# Reading a nanobody interface one substitution at a time

The target is a bacterial DinB-like domain-containing protein, and the binder is a nanobody of 124 residues, numbered sequentially along its chain. Nothing here has been tested at the bench: all structures and effects on binding are computed.

Target sequence: MTWRPVEGMLTLGQLVRHLAQAEMMCQEVVKGHWDLKQLLAVRRDLDLIEATGPAENLMAELALLEVTHRETLELLGTLTDEDLARSMNGLAGRVTLYDVILGLCEHEAHHRGQIVAYLRMLGIEHLSPWGF

Starting design: QVQLVESGGGLVQPGGSLRLSCAASGFTDDNYTIAWFRQAPGKEREGVSWLIVGYDYTTYVDSVKDRFTISRHNANNTVYLQMNMLKPEDTAIYYCAALRGKFLTYNAGAYDYWGQGTQVTVSS

The starting design sits on a largely helical surface. In CDR2, Ile52, Tyr55 and Tyr57 meet a patch that includes target Met24 and Leu64. In CDR3, Phe103 lies against target Gln21, Met24, Met25 and Val42, while Tyr106 reaches the target loop at Gly53 and Pro54. CDR1 adds a hydrogen bond from Asn31 to target Glu28.

Each round modifies the baseline, meaning the best design so far, and is judged against it.

## Round 1: Gly101 to Glu

Gly101, in CDR3, only grazes target Glu28. With Glu here, computed binding is essentially unchanged, and the starting design remains the baseline. The new side chain packs against target Glu28 and Trp34, but like-charge repulsion and lost hydrogen bonds from binder Asn31 and Tyr55 may cancel that gain.

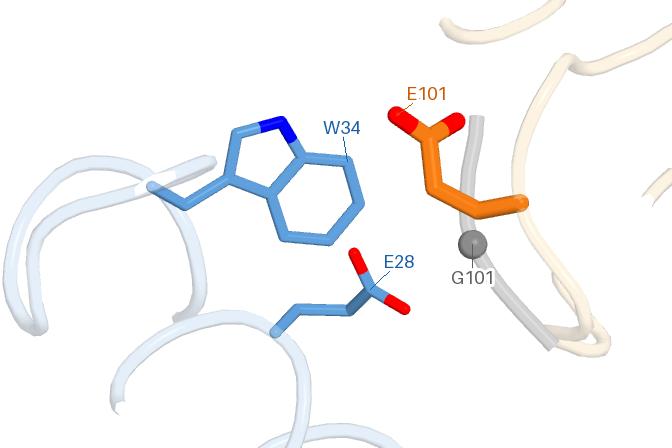
Gly101 to Glu near target Glu28 and Trp34, with the old residue gray, the new one orange and the target's residues blue. These views use one predicted model apiece and draw its polar contacts as dashes; the text counts only contacts that most of the models share.

## Round 2: Asn31 to Asp and Tyr57 to Phe

Asn31 hydrogen-bonds to target Glu28; Tyr57 hydrogen-bonds to target Arg17 and Glu61 and rests on Leu64. Together the substitutions are predicted to improve binding, and both enter the baseline. Asp31 forms a salt bridge with target Lys31, despite nearby Glu28, while Phe57 packs on target Arg17 and Leu64. Either change could account for the gain.

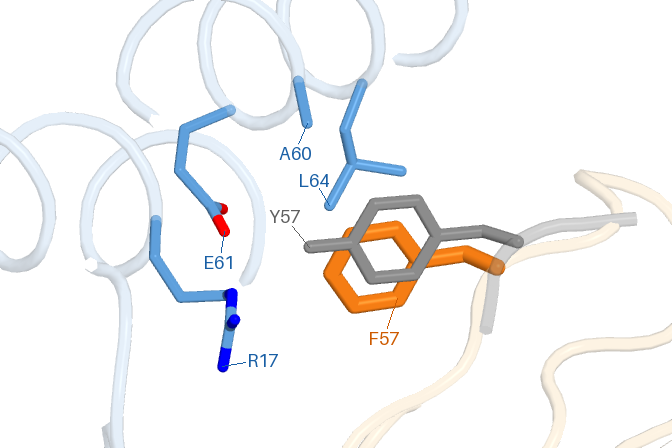
Tyr57 to Phe, with target Arg17, Glu61 and Leu64.

## Round 3: Lys102 to Phe

Lys102 makes a salt bridge with target Glu71 and a backbone hydrogen bond to Glu28. Computed binding goes down sharply, and the variant cannot be placed reliably on the target. A neutral ring cannot replace the salt bridge and probably suits these acidic surroundings poorly.

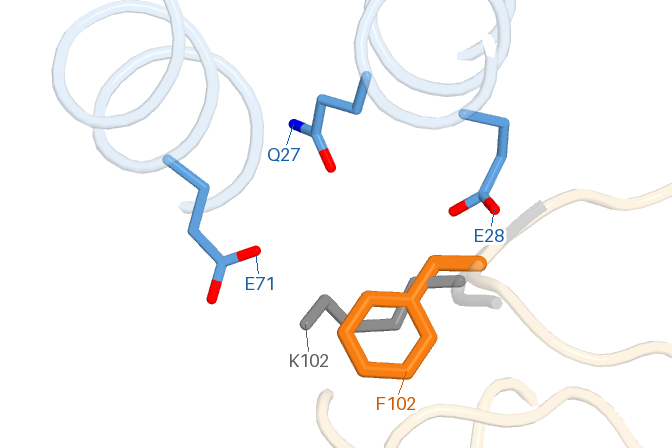
Lys102 to Phe, overlaid on the baseline pose, with target Gln27, Glu28 and Glu71.

## Round 4: Leu104 to Ala

Leu104 lies against target Arg17 and Gln21. The predicted effect is strongly negative, with no dependable binding arrangement. Alanine is presumably too short to cover the hydrocarbon stems of these polar residues.

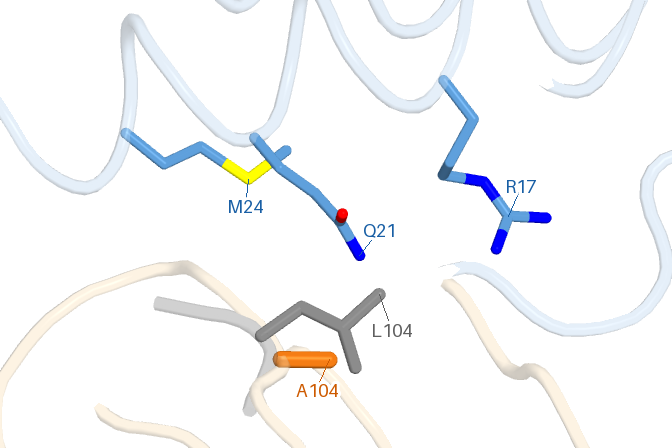
Leu104 to Ala, with target Arg17, Gln21 and Met24.

## Round 5: Arg100 to Leu and Thr105 to Glu

Arg100 brushes target Glu28, and Thr105 brushes target Asp45. The pair is predicted to weaken binding. Leu100 makes only glancing contact, while Glu105 gains a salt bridge with target Arg43. The contacts do not explain the loss, though both changes make the binder more negative near target acids.

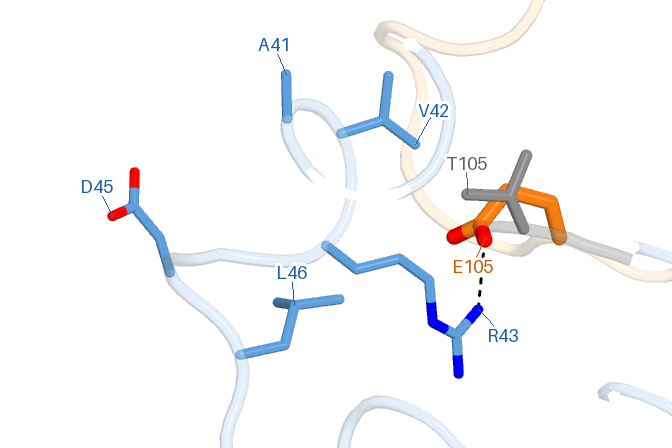
Thr105 to Glu, with target Arg43, Asp45 and Leu46.

## Round 6: Phe57 to Asp

Phe57 rests on target Arg17 and Leu64. Aspartate is predicted to impair binding severely, leaving the pose uncertain. Although an acid could pair with the arginine, it likely covers the leucine poorly and may repel target Glu61.

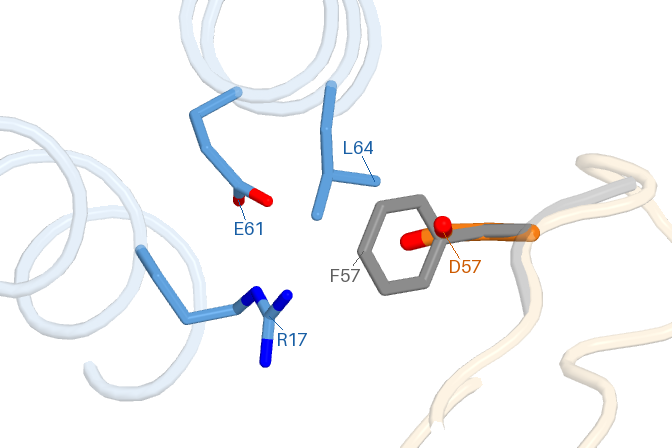
Phe57 to Asp, overlaid on the baseline pose, with target Arg17, Glu61 and Leu64.

## Round 7: Ile52 to Glu and Phe57 to Tyr

Ile52 contacts target Met24, and Phe57 contacts target Arg17 and Leu64. Computed binding drops steeply, and no trustworthy pose emerges. Since the starting design accommodates Tyr57, suspicion falls on placing a charge against methionine, but Glu52 is not tested alone.

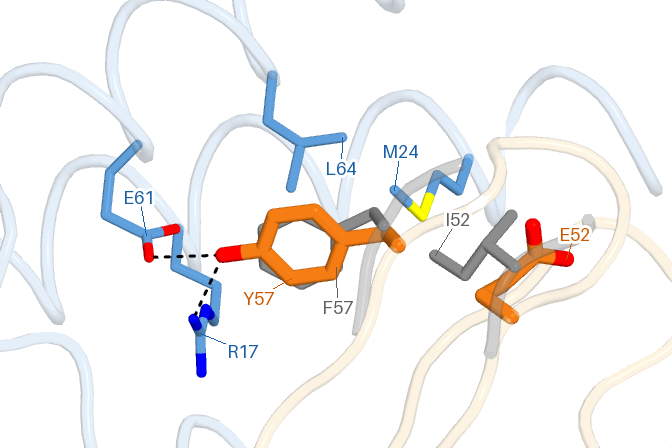
Ile52 to Glu and Phe57 to Tyr, with target Arg17, Met24, Glu61 and Leu64.

## Round 8: Gly101 to Glu

The first substitution returns on the baseline from round 2, where Gly101 still skims target Glu28. This time the predicted effect is negative. Glu101 presses against that acid without the earlier packing on target Trp34, and binder Lys102 loses its backbone hydrogen bond. With Asp31 now in the binder, another acid may be harder to accommodate.

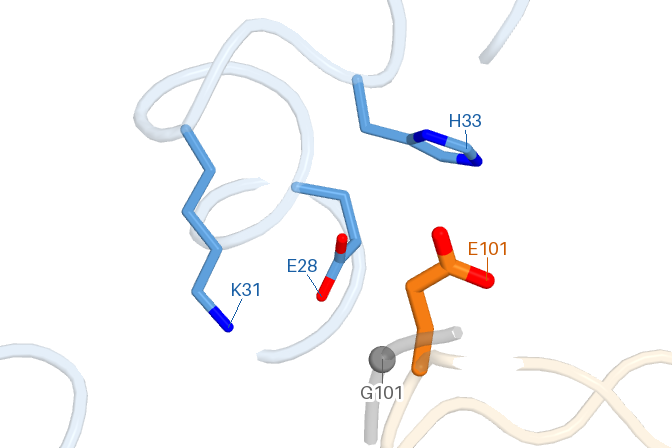
Gly101 to Glu, with target Glu28, Lys31 and His33.

## Round 9: Tyr106 to Pro

Tyr106 spreads over target Glu50 through Gly53 and hydrogen-bonds to the backbone of Thr52. Computed binding goes up, and Pro106 joins the baseline. Proline touches only target Thr52, but binder Trp50 and Thr59 now pack there too, with Thr59 bonding to its backbone. The smaller, more rigid residue may let these neighbours settle closer.

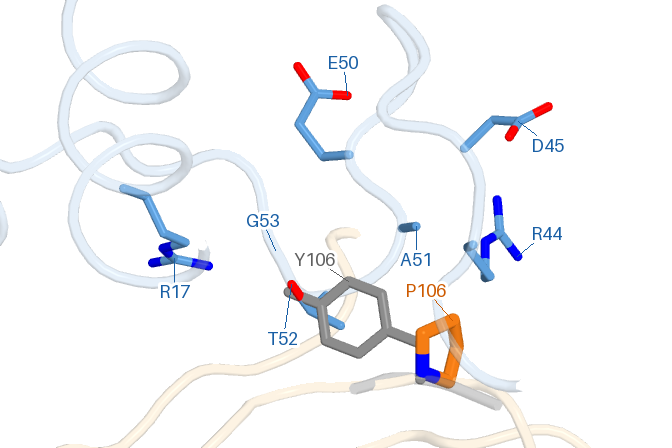
Tyr106 to Pro, with target Glu50, Ala51, Thr52 and Gly53.

## Round 10: Phe103 to Ile and Pro106 to Ile

Phe103 contacts target Met24, Glu28, Trp34 and Val42, while Pro106 sits on target Thr52. The combination is predicted to weaken binding greatly. Ile103 reaches only target Met25 and Glu28, and Ile106 packs on target Leu46 and Ala51. Binder Trp50 and Thr59 lose hold of target Thr52. New packing by binder Leu99 and Thr105 apparently cannot compensate, and either substitution could be responsible.

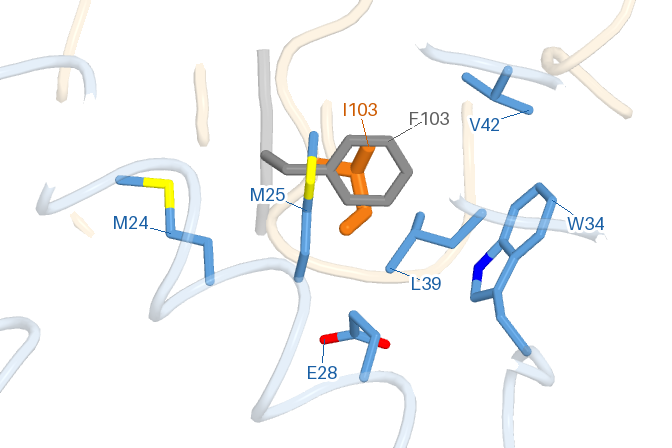
Phe103 to Ile, with target Met24, Met25, Glu28, Trp34 and Val42.

## Round 11: Asp31 to Phe and Tyr55 to Met

Asp31 pairs with target Lys31. Tyr55 packs against target Met24, Leu64, Val67, Thr68 and Glu71, and hydrogen-bonds to Gln27 and Glu71. The predicted effect is heavily negative, with no reliable pose. Phenylalanine cannot make the salt bridge, and methionine lacks tyrosine's ring and hydroxyl; both losses may matter.

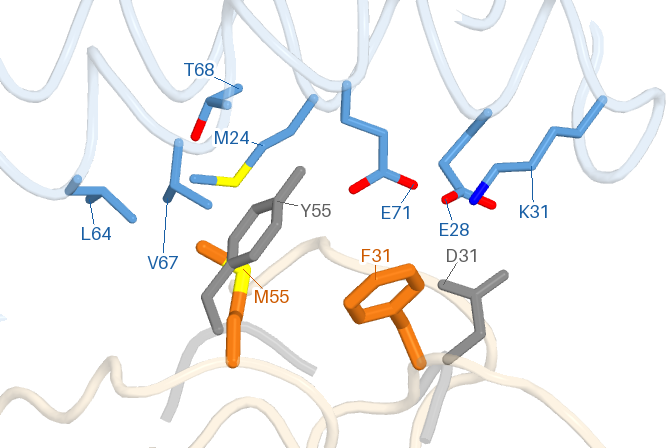
Asp31 to Phe and Tyr55 to Met, overlaid on the baseline pose, with target Met24, Lys31, Leu64 and Glu71.

## Round 12: Asn107 to Arg

Asn107 lightly contacts target Ala41 and Val42. Arginine is predicted to impair binding. It hydrogen-bonds to the backbone of target Val42 and packs on Val42 and Leu46, yet binder Trp50 and Thr59 part from target Thr52. The local gain seems to cost more elsewhere.

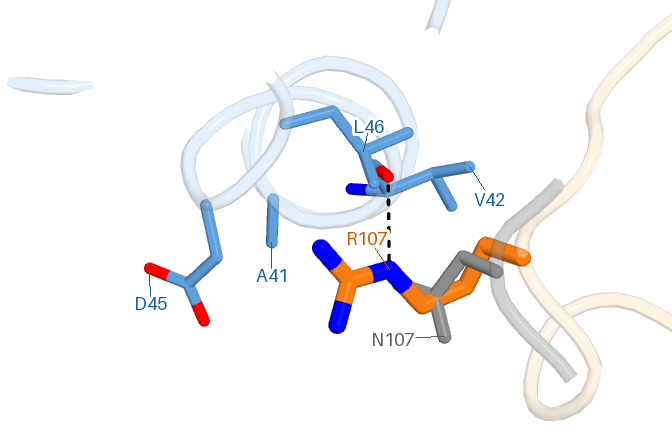
Asn107 to Arg, with target Ala41, Val42 and Leu46.

## Round 13: Tyr55 to Arg

Tyr55, which spans target Met24, Leu64 and Val67 and bonds to Gln27 and Glu71, now changes alone. Computed binding goes far down. Arg55 finds no stable partner, the binder shifts, and its Lys102 loses the salt bridge with target Glu71. The tyrosine therefore appears to anchor the pose.

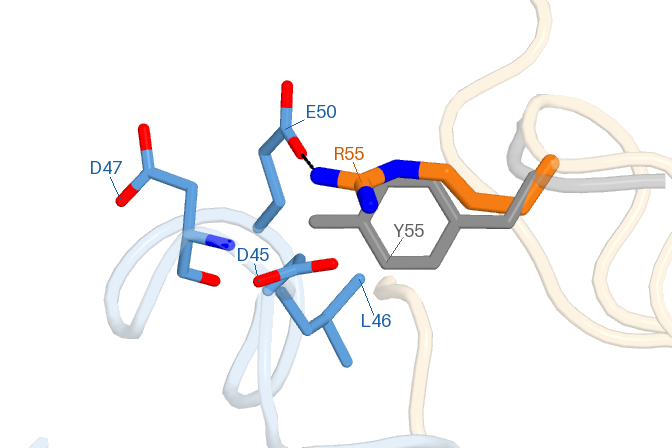
Tyr55 to Arg, with the baseline binder overlaid on the variant's pose, near target Asp45, Leu46, Asp47 and Glu50.

## Round 14: Phe57 to Ile

Phe57 covers target Arg17 and Leu64. Isoleucine is predicted to weaken binding drastically, and the complex cannot be modelled with confidence. Hydrophobicity alone seems insufficient: a flat ring probably fits here better than a branched chain.

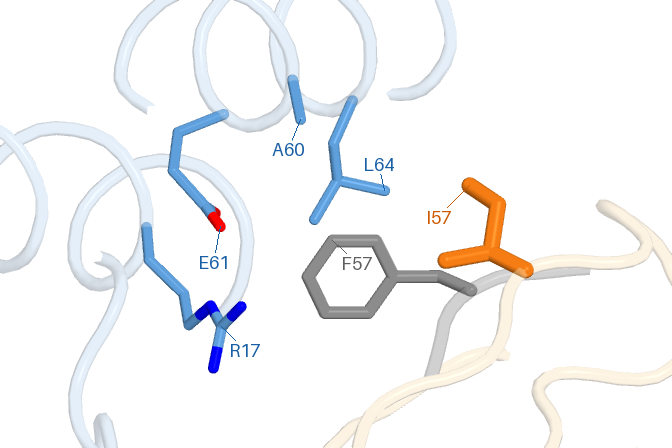
Phe57 to Ile, with target Arg17, Ala60 and Leu64.

## Round 15: Leu104 to Glu

Leu104 now touches target Thr52 as well as Arg17 and Gln21. The predicted effect is large and negative. Glu104 forms a salt bridge with target Arg17 and a hydrogen bond to Gln21, but binder Trp50 and Thr59 again leave target Thr52. Taken with the alanine result, this suggests that nonpolar bulk matters more here than polar pairing.

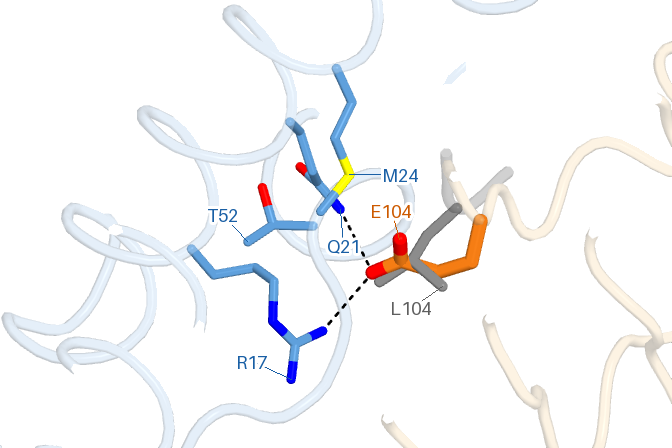
Leu104 to Glu, with target Arg17, Gln21 and Thr52.

## Round 16: Ala110 to Leu

Ala110, late in CDR3, touches target Val42. Leucine is predicted to strengthen binding and is carried into the baseline. It keeps the same partner, probably covering the valine more fully, and binder Phe103 regains contact with target Gln21.

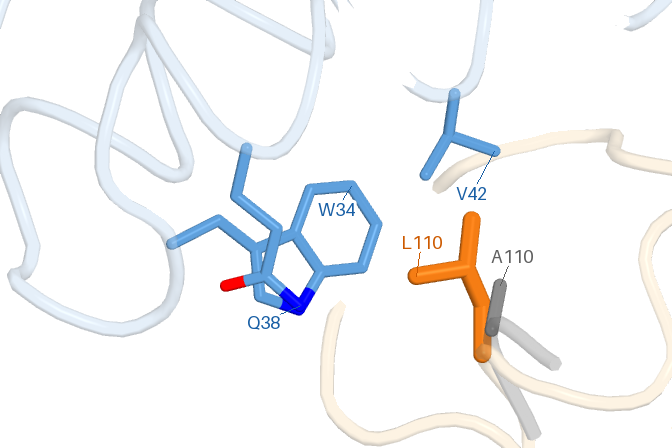
Ala110 to Leu, with target Trp34, Gln38 and Val42.

## Round 17: Phe57 to Leu and Gly101 to Leu

Phe57 rests on target Arg17, Ala60 and Leu64, while Gly101 just reaches target Glu28. Computed binding falls a long way, with no credible pose. Losing the ring would fit the earlier results at position 57, but crowding by Leu101 may also contribute.

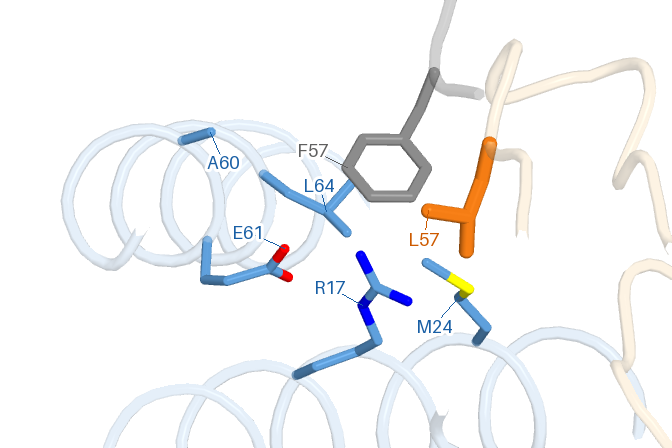
Phe57 to Leu, with target Arg17, Ala60 and Leu64.

## What the target asks of a binder

The best design overall comes from round 16 and carries Asn31 to Asp, Tyr57 to Phe, Tyr106 to Pro and Ala110 to Leu. Its interface is modelled with confidence, and its predicted binding is far better than that of the starting design.

Final design: QVQLVESGGGLVQPGGSLRLSCAASGFTDDDYTIAWFRQAPGKEREGVSWLIVGYDFTTYVDSVKDRFTISRHNANNTVYLQMNMLKPEDTAIYYCAALRGKFLTPNAGLYDYWGQGTQVTVSS

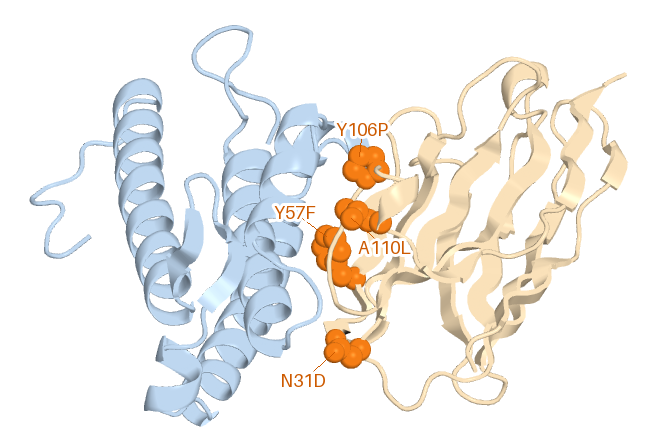
The final complex, with the target pale blue, the binder pale orange and the side chains that differ from the start as orange spheres.

The predictions favor two aromatic anchors in CDR2: Tyr55, packing and hydrogen-bonding between target Met24 and Glu71, and Phe57 over target Arg17 and Leu64. In CDR3 they favor a positive Lys102 facing target Glu71, nonpolar bulk at Leu104 and Leu110, and a compact Pro106 beside target Thr52. Hydrophobic Ile52 and Phe103, and Asp31 opposite target Lys31, also look worth keeping, although each is changed only alongside another substitution.

The predictions argue against removing the rings at binder positions 55 and 57, shrinking or charging position 104, and replacing Gly101 with an acid beside target Glu28. They also disfavor new salt bridges or hydrogen bonds that come at the expense of the contacts binder Trp50 and Thr59 make with target Thr52.